# A helical minibinder against a TfoX C-terminal domain

The target was a TfoX C-terminal domain-containing protein from Bacillota, possibly a single domain of it: MVELSELPNIGKVLEQELINTGTRTPTELRNVGSKAAFLRIWENDHTACLSKLCALEGAIKGIRWHDLDETKKMELKSFYQTL

The starting binder had 94 residues: ENESKELEAEERFIYRLAERFERRMAEAAKREKNAEDLEKVAKELFQEFLREFLEYVQKNGVSEEAIELFFLVYIAKRRAFKKIVEEKEKEQSQ

Predicted structure:
Amino acid sequence: MVELSELPNIGKVLEQELINTGTRTPTELRNVGSKAAFLRIWENDHTACLSKLCALEGAIKGIRWHDLDETKKMELKSFYQTL
Amino acid sequence: ENESKELEAEERFIYRLAERFERRMAEAAKREKNAEDLEKVAKELFQEFLREFLEYVQKNGVSEEAIELFFLVYIAKRRAFKKIVEEKEKEQSQ
Repeated sequence: MVELSELPNIGKVLEQELINTGTRTPTELRNVGSKAAFLRIWENDHTACLSKLCALEGAIKGIRWHDLDETKKMELKSFYQTL
Repeated sequence: ENESKELEAEERFIYRLAERFERRMAEAAKREKNAEDLEKVAKELFQEFLREFLEYVQKNGVSEEAIELFFLVYIAKRRAFKKIVEEKEKEQSQ
């Protein structure tokens, strides 16, 4: 599998944030899931926003985050708002 | 096996793990003199809390209900600790 930044929604900045906080590969991202990967970043930087969480979920699914179904979007928003 | 027994075991693991990290958080809150040092310790402890849960998931697999419970517990503990850090910040500004 290729680099994290070759996944949808993940640019070089988000790739570096993932690596710096312990999510190093696309396989690891899929294994831990969007919420865990996001929490790793959020613990390092509390300004991490909902769009970043959505970007990670879309990357795992192989789709643009705008294309996440409505149920998943609401789930991620609810998770984020409780932080 | 029986889904109910598995969920009970998963819940027990999550609560025991959370209790262990709560005690470590409480000890850090008593020990650290300033908010910045306390927040640094908190980041480390919450990352360990997350890591231990993910290791359990990797070894055992867990239900979706257990995953949701863990994140609810994680968030509740993180919010409570954030308030403790904020109180220490107020002490420093006085």

The site was mostly helical. On the target, V32, A36, L39, W42 and F79 offered nonpolar surface, interspersed with E28, N31, K35, R40, E43, N44 and T82, while H46 and L83 lay in loops. The binder met this surface with helices 2 and 3. All structures and binding outcomes described here were computed, not measured. Each mutant was made from, and compared with, the best design so far, called the parent.

## The faces of helices 2 and 3

F71L altered a helix 3 phenylalanine that rested against target K35, A36, L39 and F79. The predicted binding outlook was strongly positive, and the mutant became the parent. Leucine kept only K35 and F79, while binder F46 and L50 settled against target E43, binder V57 reached target N31, and some other contacts lapsed. The smaller side chain probably allowed the helices to seat differently.

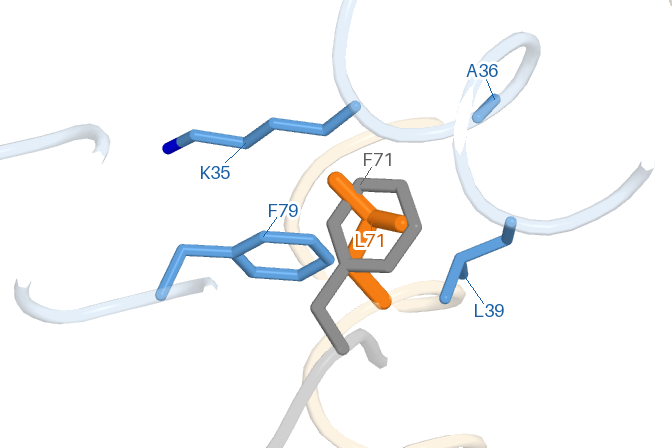
F71L beside target K35, A36, L39 and F79, with the old side chain gray, the new one orange and target residues blue, as in all close-ups. Only one of the repeated predictions is pictured each time, with dashes for its possible hydrogen bonds; only those that persist from model to model count as bonds in the text.

Q47T replaced a helix 2 glutamine that only grazed target E43 and N44. On prediction, it seemed to hurt binding badly and was dropped. Threonine still brushed E43, and binder K82 gained a hydrogen bond to the target L83 backbone, but binder L50, V57 and L71 lost target R40, V32 and F79, respectively. A β-branched residue, less suited to a helix, may have disturbed the whole face.

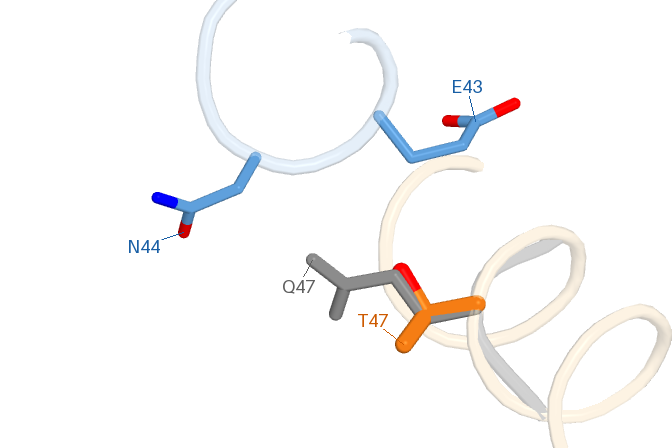
Q47T with target E43 and N44.

V57Y/R79N changed a helix 2 valine lying against target N31 and V32, and a helix 3 arginine at the edge of target T82. The pair appeared to diminish predicted affinity sharply. Tyrosine kept both neighbours and hydrogen-bonded to the N31 backbone, while asparagine remained peripheral. However, binder L54 lost target V32 and A36, and binder F46 lost target E43. The ring may have propped helix 2 away, although the two edits could not be separated.

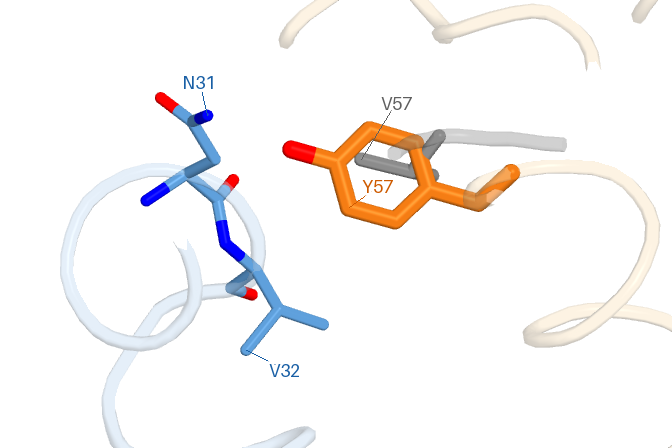
V57Y with target N31 and V32.

R16E/I75V combined a helix 1 position with no steady target contact and a helix 3 isoleucine touching target F79 and T82. The predicted call was reduced binding. E16 stayed clear of the target, V75 retained only T82, and binder Q58 lost its hydrogen bonds to target E28 and N31. Either the charge reversal or the shorter side chain could have contributed.

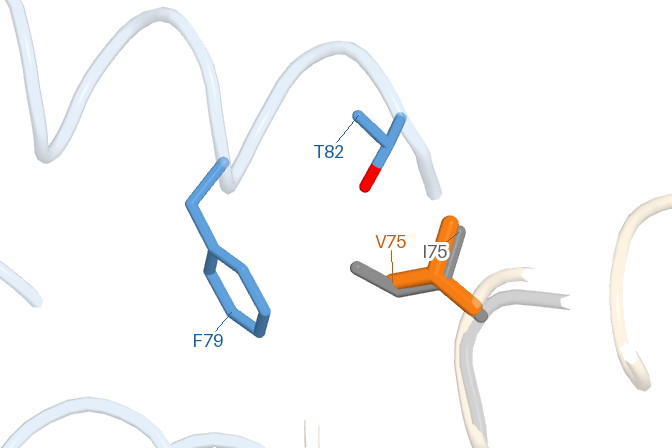
I75V with target F79 and T82.

V57I/I75L made conservative changes at the binder valine against target N31 and V32 and the isoleucine against target F79 and T82. The computed outcome was a steep decline in binding. L75 kept both partners, but I57 held only V32. Despite gains at binder Q47 and R79, helix 2 lost contacts with target E28, A36 and E43. Side-chain shape apparently mattered even when hydrophobicity was preserved.

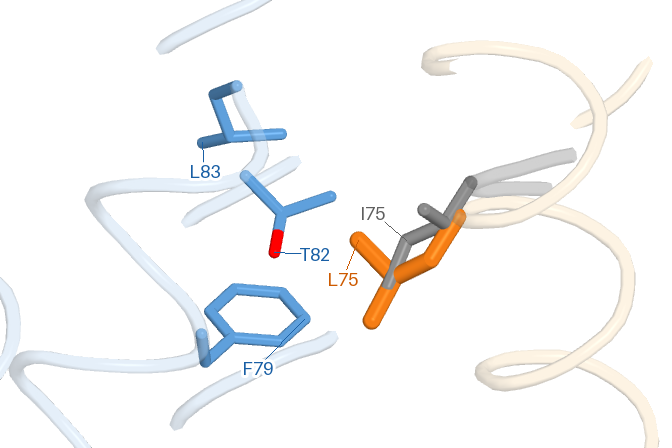
I75L with target F79, T82 and L83.

K43L/E68R replaced a helix 2 lysine skimming target E43 and N44 and a helix 3 glutamate skimming target K35. Binding was expected to fall steeply. The mutant could not be placed on the target with confidence, so its contacts were unknown. Both original residues had been near opposite charges; one edit removed that complementarity and the other reversed it.

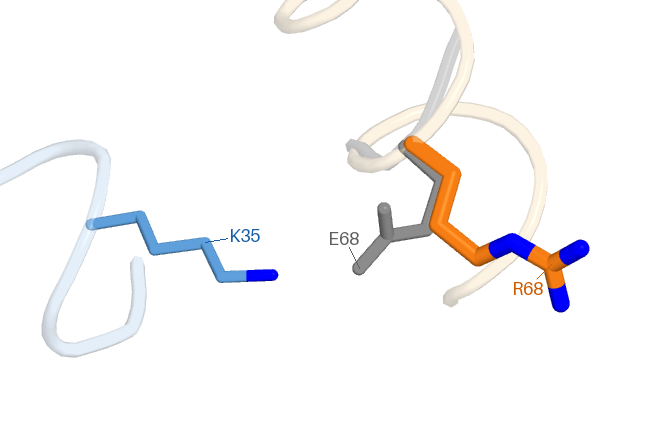
E68R near target K35, with the mutant laid onto the parent's pose.

## Packing around target V32, R40 and F79

L54A/R79Q shortened a helix 2 leucine in contact with target V32, A36 and R40, and neutralised the binder arginine beside target T82. The predicted outlook for binding was positive, and both edits joined F71L in the parent. Alanine touched only R40, and glutamine made no steady contact. Less bulk at position 54 may have eased the approach of helix 2, but the pair did not reveal each edit's share.

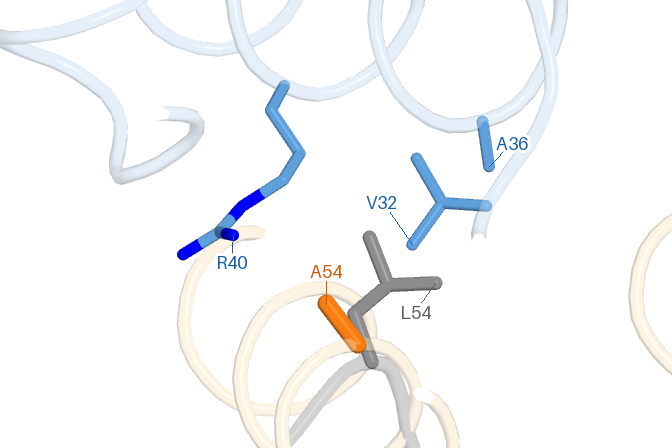
L54A with target V32, A36 and R40.

L71F restored phenylalanine where the binder's leucine touched target K35 and F79. In the prediction, the reversion seemed to hurt binding, and leucine stayed. The ring regained target A36 and L39, and binder Q58 reached target V32. Leucine had now been favoured in two backgrounds despite touching less, suggesting that fit mattered more than contact area.

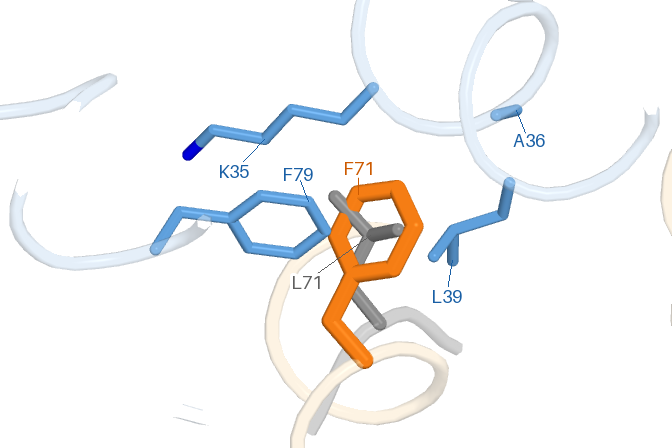
L71F with target K35, A36, L39 and F79.

V57F put an aromatic ring in place of the binder valine against target N31 and V32. It appeared to diminish modelled affinity severely. Phenylalanine kept both neighbours, and binder Q47 gained a hydrogen bond to the target E43 backbone. Yet binder L50 and A54 lost target R40, and binder Q58 lost its bond to the target E28 backbone. Together with the tyrosine and isoleucine mutants, this suggested little room beyond valine.

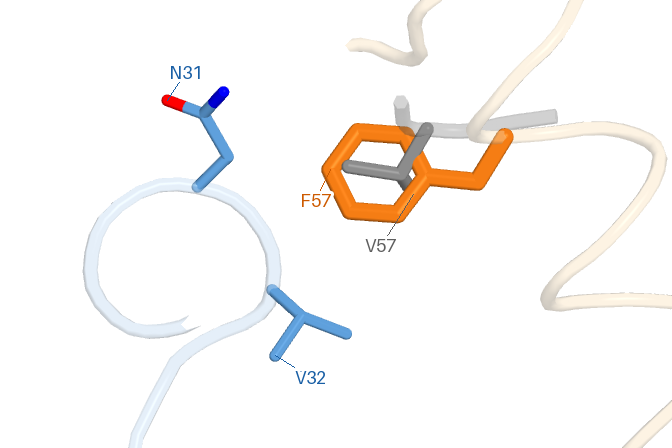
V57F with target N31 and V32.

I75V was examined alone, in a parent whose isoleucine touched target F79. The predicted call was essentially unchanged binding, and isoleucine was retained. Valine contacted target T82 instead, apparently an even trade. This cast suspicion on R16E in the earlier pair, although the parent had changed in between.

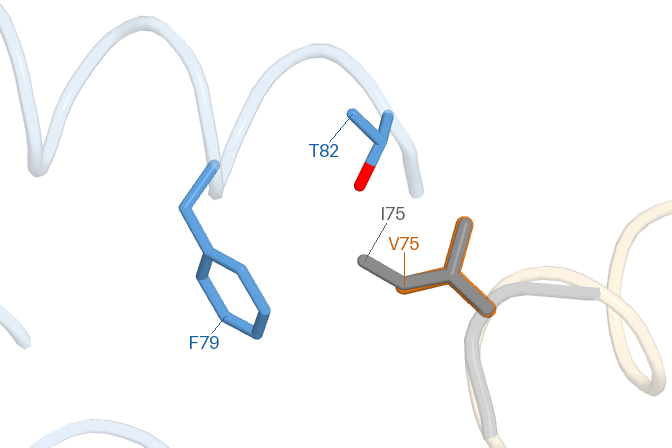
I75V with target F79 and T82.

A54M lengthened the binder alanine that lay against target R40. The modelled result was a decline in binding. Methionine kept R40 and added target V32, while binder R51 also reached R40. The added contacts brought no benefit, consistent with a position where bulk hindered the seating of helix 2.

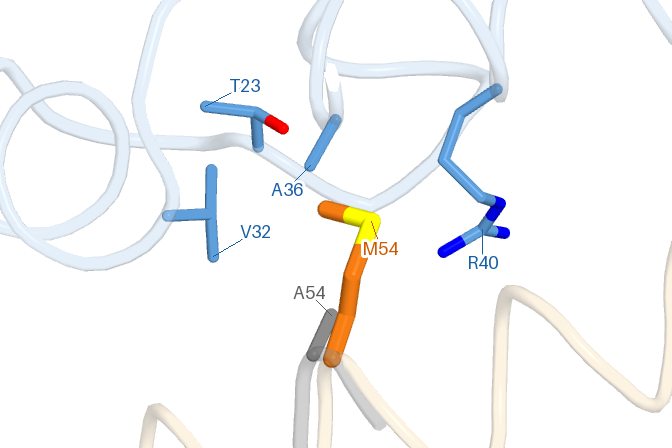
A54M with target T23, V32, A36 and R40.

## The interface rim and adjoining positions

Q58L replaced a helix 2 glutamine that lay against target E28 and hydrogen-bonded to its backbone and to target N31. Binding was expected to fall. Leucine still touched E28 but could form neither bond. Binder A54 also lost target R40, and a new bond from binder Q79 to the target T82 backbone did not compensate. This edge of the site seemed to call for a polar side chain.

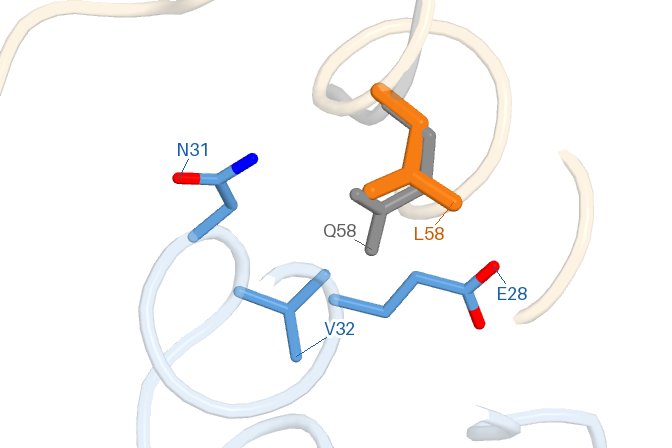
Q58L with target E28, N31 and V32.

I67L exchanged isomers at a helix 3 position in marginal contact with target N31 and V32. The predicted binding outlook was neutral, and the parent stood. Leucine only brushed V32, while binder Y74 gained packing against target E43. So slight a contact probably placed little demand on branching.

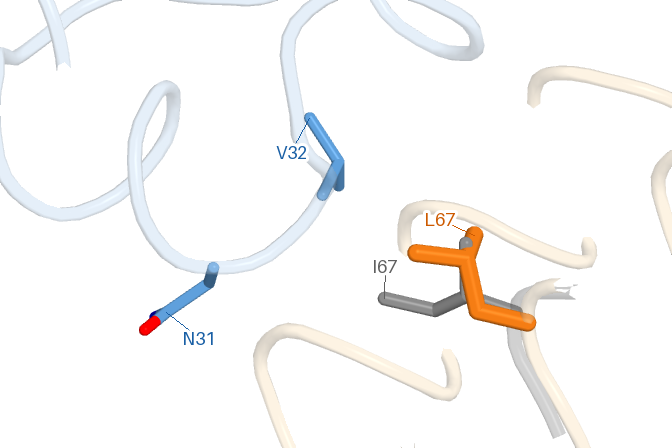
I67L with target N31 and V32.

F46I removed a helix 2 aromatic ring that lay against target E43. As computed, it seemed to hurt binding. Isoleucine kept that contact, and binder Q47, I67 and Y74 gained others, but binder I75 lost target F79. The contacts offered no clear explanation; the ring may have covered the glutamate's aliphatic stem better or supported the binder's fold.

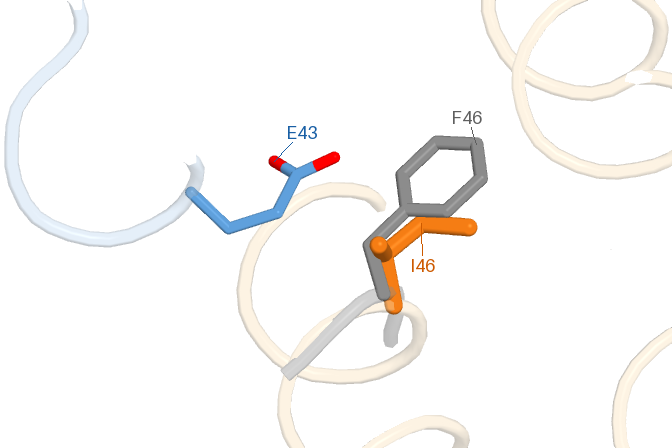
F46I with target E43.

A54V/L71N changed the binder alanine against target R40 and the leucine against target K35 and F79. The pair appeared to diminish predicted affinity. Valine added target V32, whereas asparagine kept K35 and lost F79; binder I67, Y74 and I75 made new contacts. Extra bulk at position 54 and a polar amide facing an aromatic ring were both plausible costs.

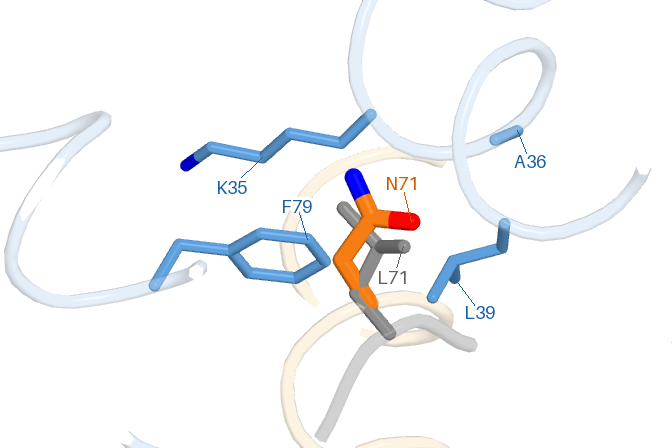
L71N with target K35, A36, L39 and F79.

E68A truncated the binder glutamate that lightly touched target K35. The predicted call was greatly reduced binding. As with K43L/E68R, no reliable binding arrangement emerged, but here one edit sufficed. The negative charge near K35 may have helped orient the binder, a larger role than its faint contact implied.

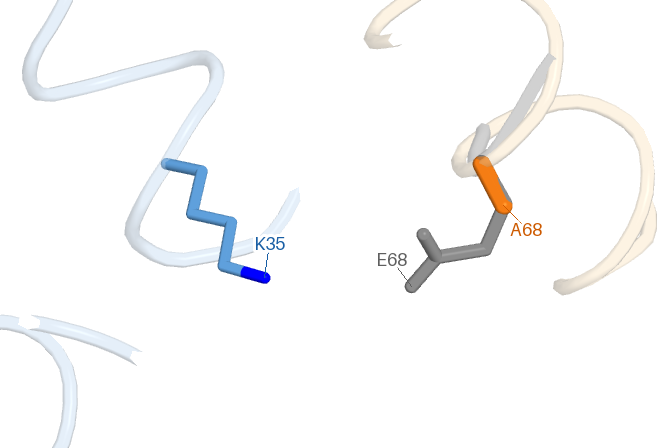
E68A near target K35, with the mutant laid onto the parent's pose.

K82Y replaced a helix 3 lysine on the fringe of target T82 and L83. The computed outcome for binding was a decline. Tyrosine found no steady partner, and binder A54 lost target R40, despite gains that included a salt bridge from binder E68 to target K35. Lysine may have better suited the nearby negatively charged end of the target chain.

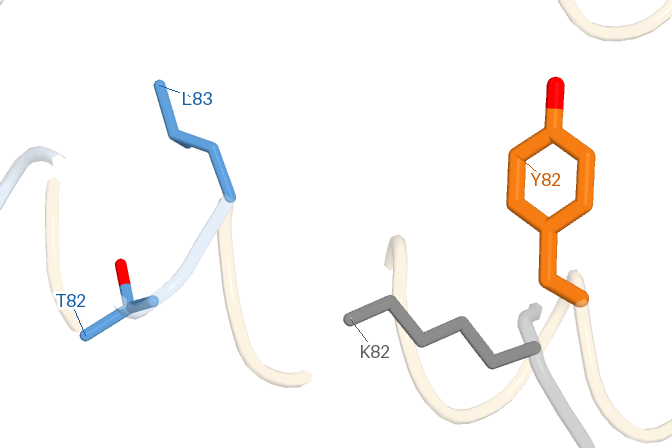
K82Y with target T82 and L83.

Q58N shortened the binder glutamine that touched target E28 and hydrogen-bonded to its backbone and to target N31. Binding was expected to hold, and the parent was kept. Asparagine lost the backbone bond but preserved the E28 packing and the bond to N31. Set against Q58L, this pointed to the N31 bond as the more important one.

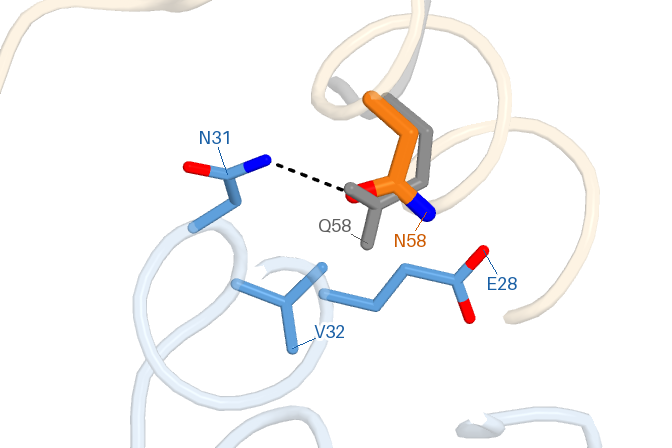
Q58N with target E28, N31 and V32.

## The assembled interface

The best design was F71L/L54A/R79Q, which had a confidently modelled interface and was predicted to bind far better than the starting design: ENESKELEAEERFIYRLAERFERRMAEAAKREKNAEDLEKVAKELFQEFLREFAEYVQKNGVSEEAIELFLLVYIAKRQAFKKIVEEKEKEQSQ

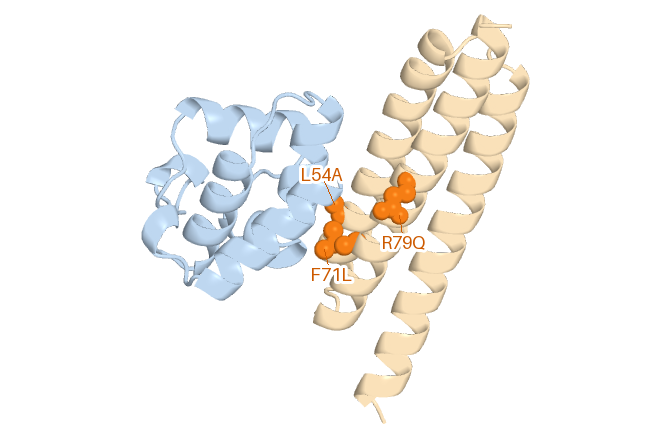
The final complex, with the target pale blue, the binder pale orange and side chains that differ from the start shown as orange spheres.

On helix 2, the predictions favoured compact side chains: alanine at position 54 against target R40, and valine at 57 against target N31 and V32. Position 58 preferred an amide, glutamine or asparagine, able to bond to target N31. Phenylalanine outperformed isoleucine at 46, against target E43. Binder L50, spanning target L39, R40 and E43, was never varied, and binder K43, against target N44, was not varied alone.

On helix 3, the predictions favoured leucine at 71 against target K35 and F79, isoleucine or valine at 75, and glutamate at 68 near K35; position 67 accepted isoleucine or leucine. Binder Y74 and R78 lay against target L39 and W42, respectively, and engaged target E43 through a hydrogen bond and a salt bridge, though neither was tested by substitution.

The changes to avoid, according to the predictions, were added bulk at binder positions 54, 57 and 71, loss of the amide at 58 or the charge at 68, threonine at 47 and tyrosine at 82. Overall, they favoured modest nonpolar side chains bordered by well-placed polar groups over larger residues that merely touched more of the target.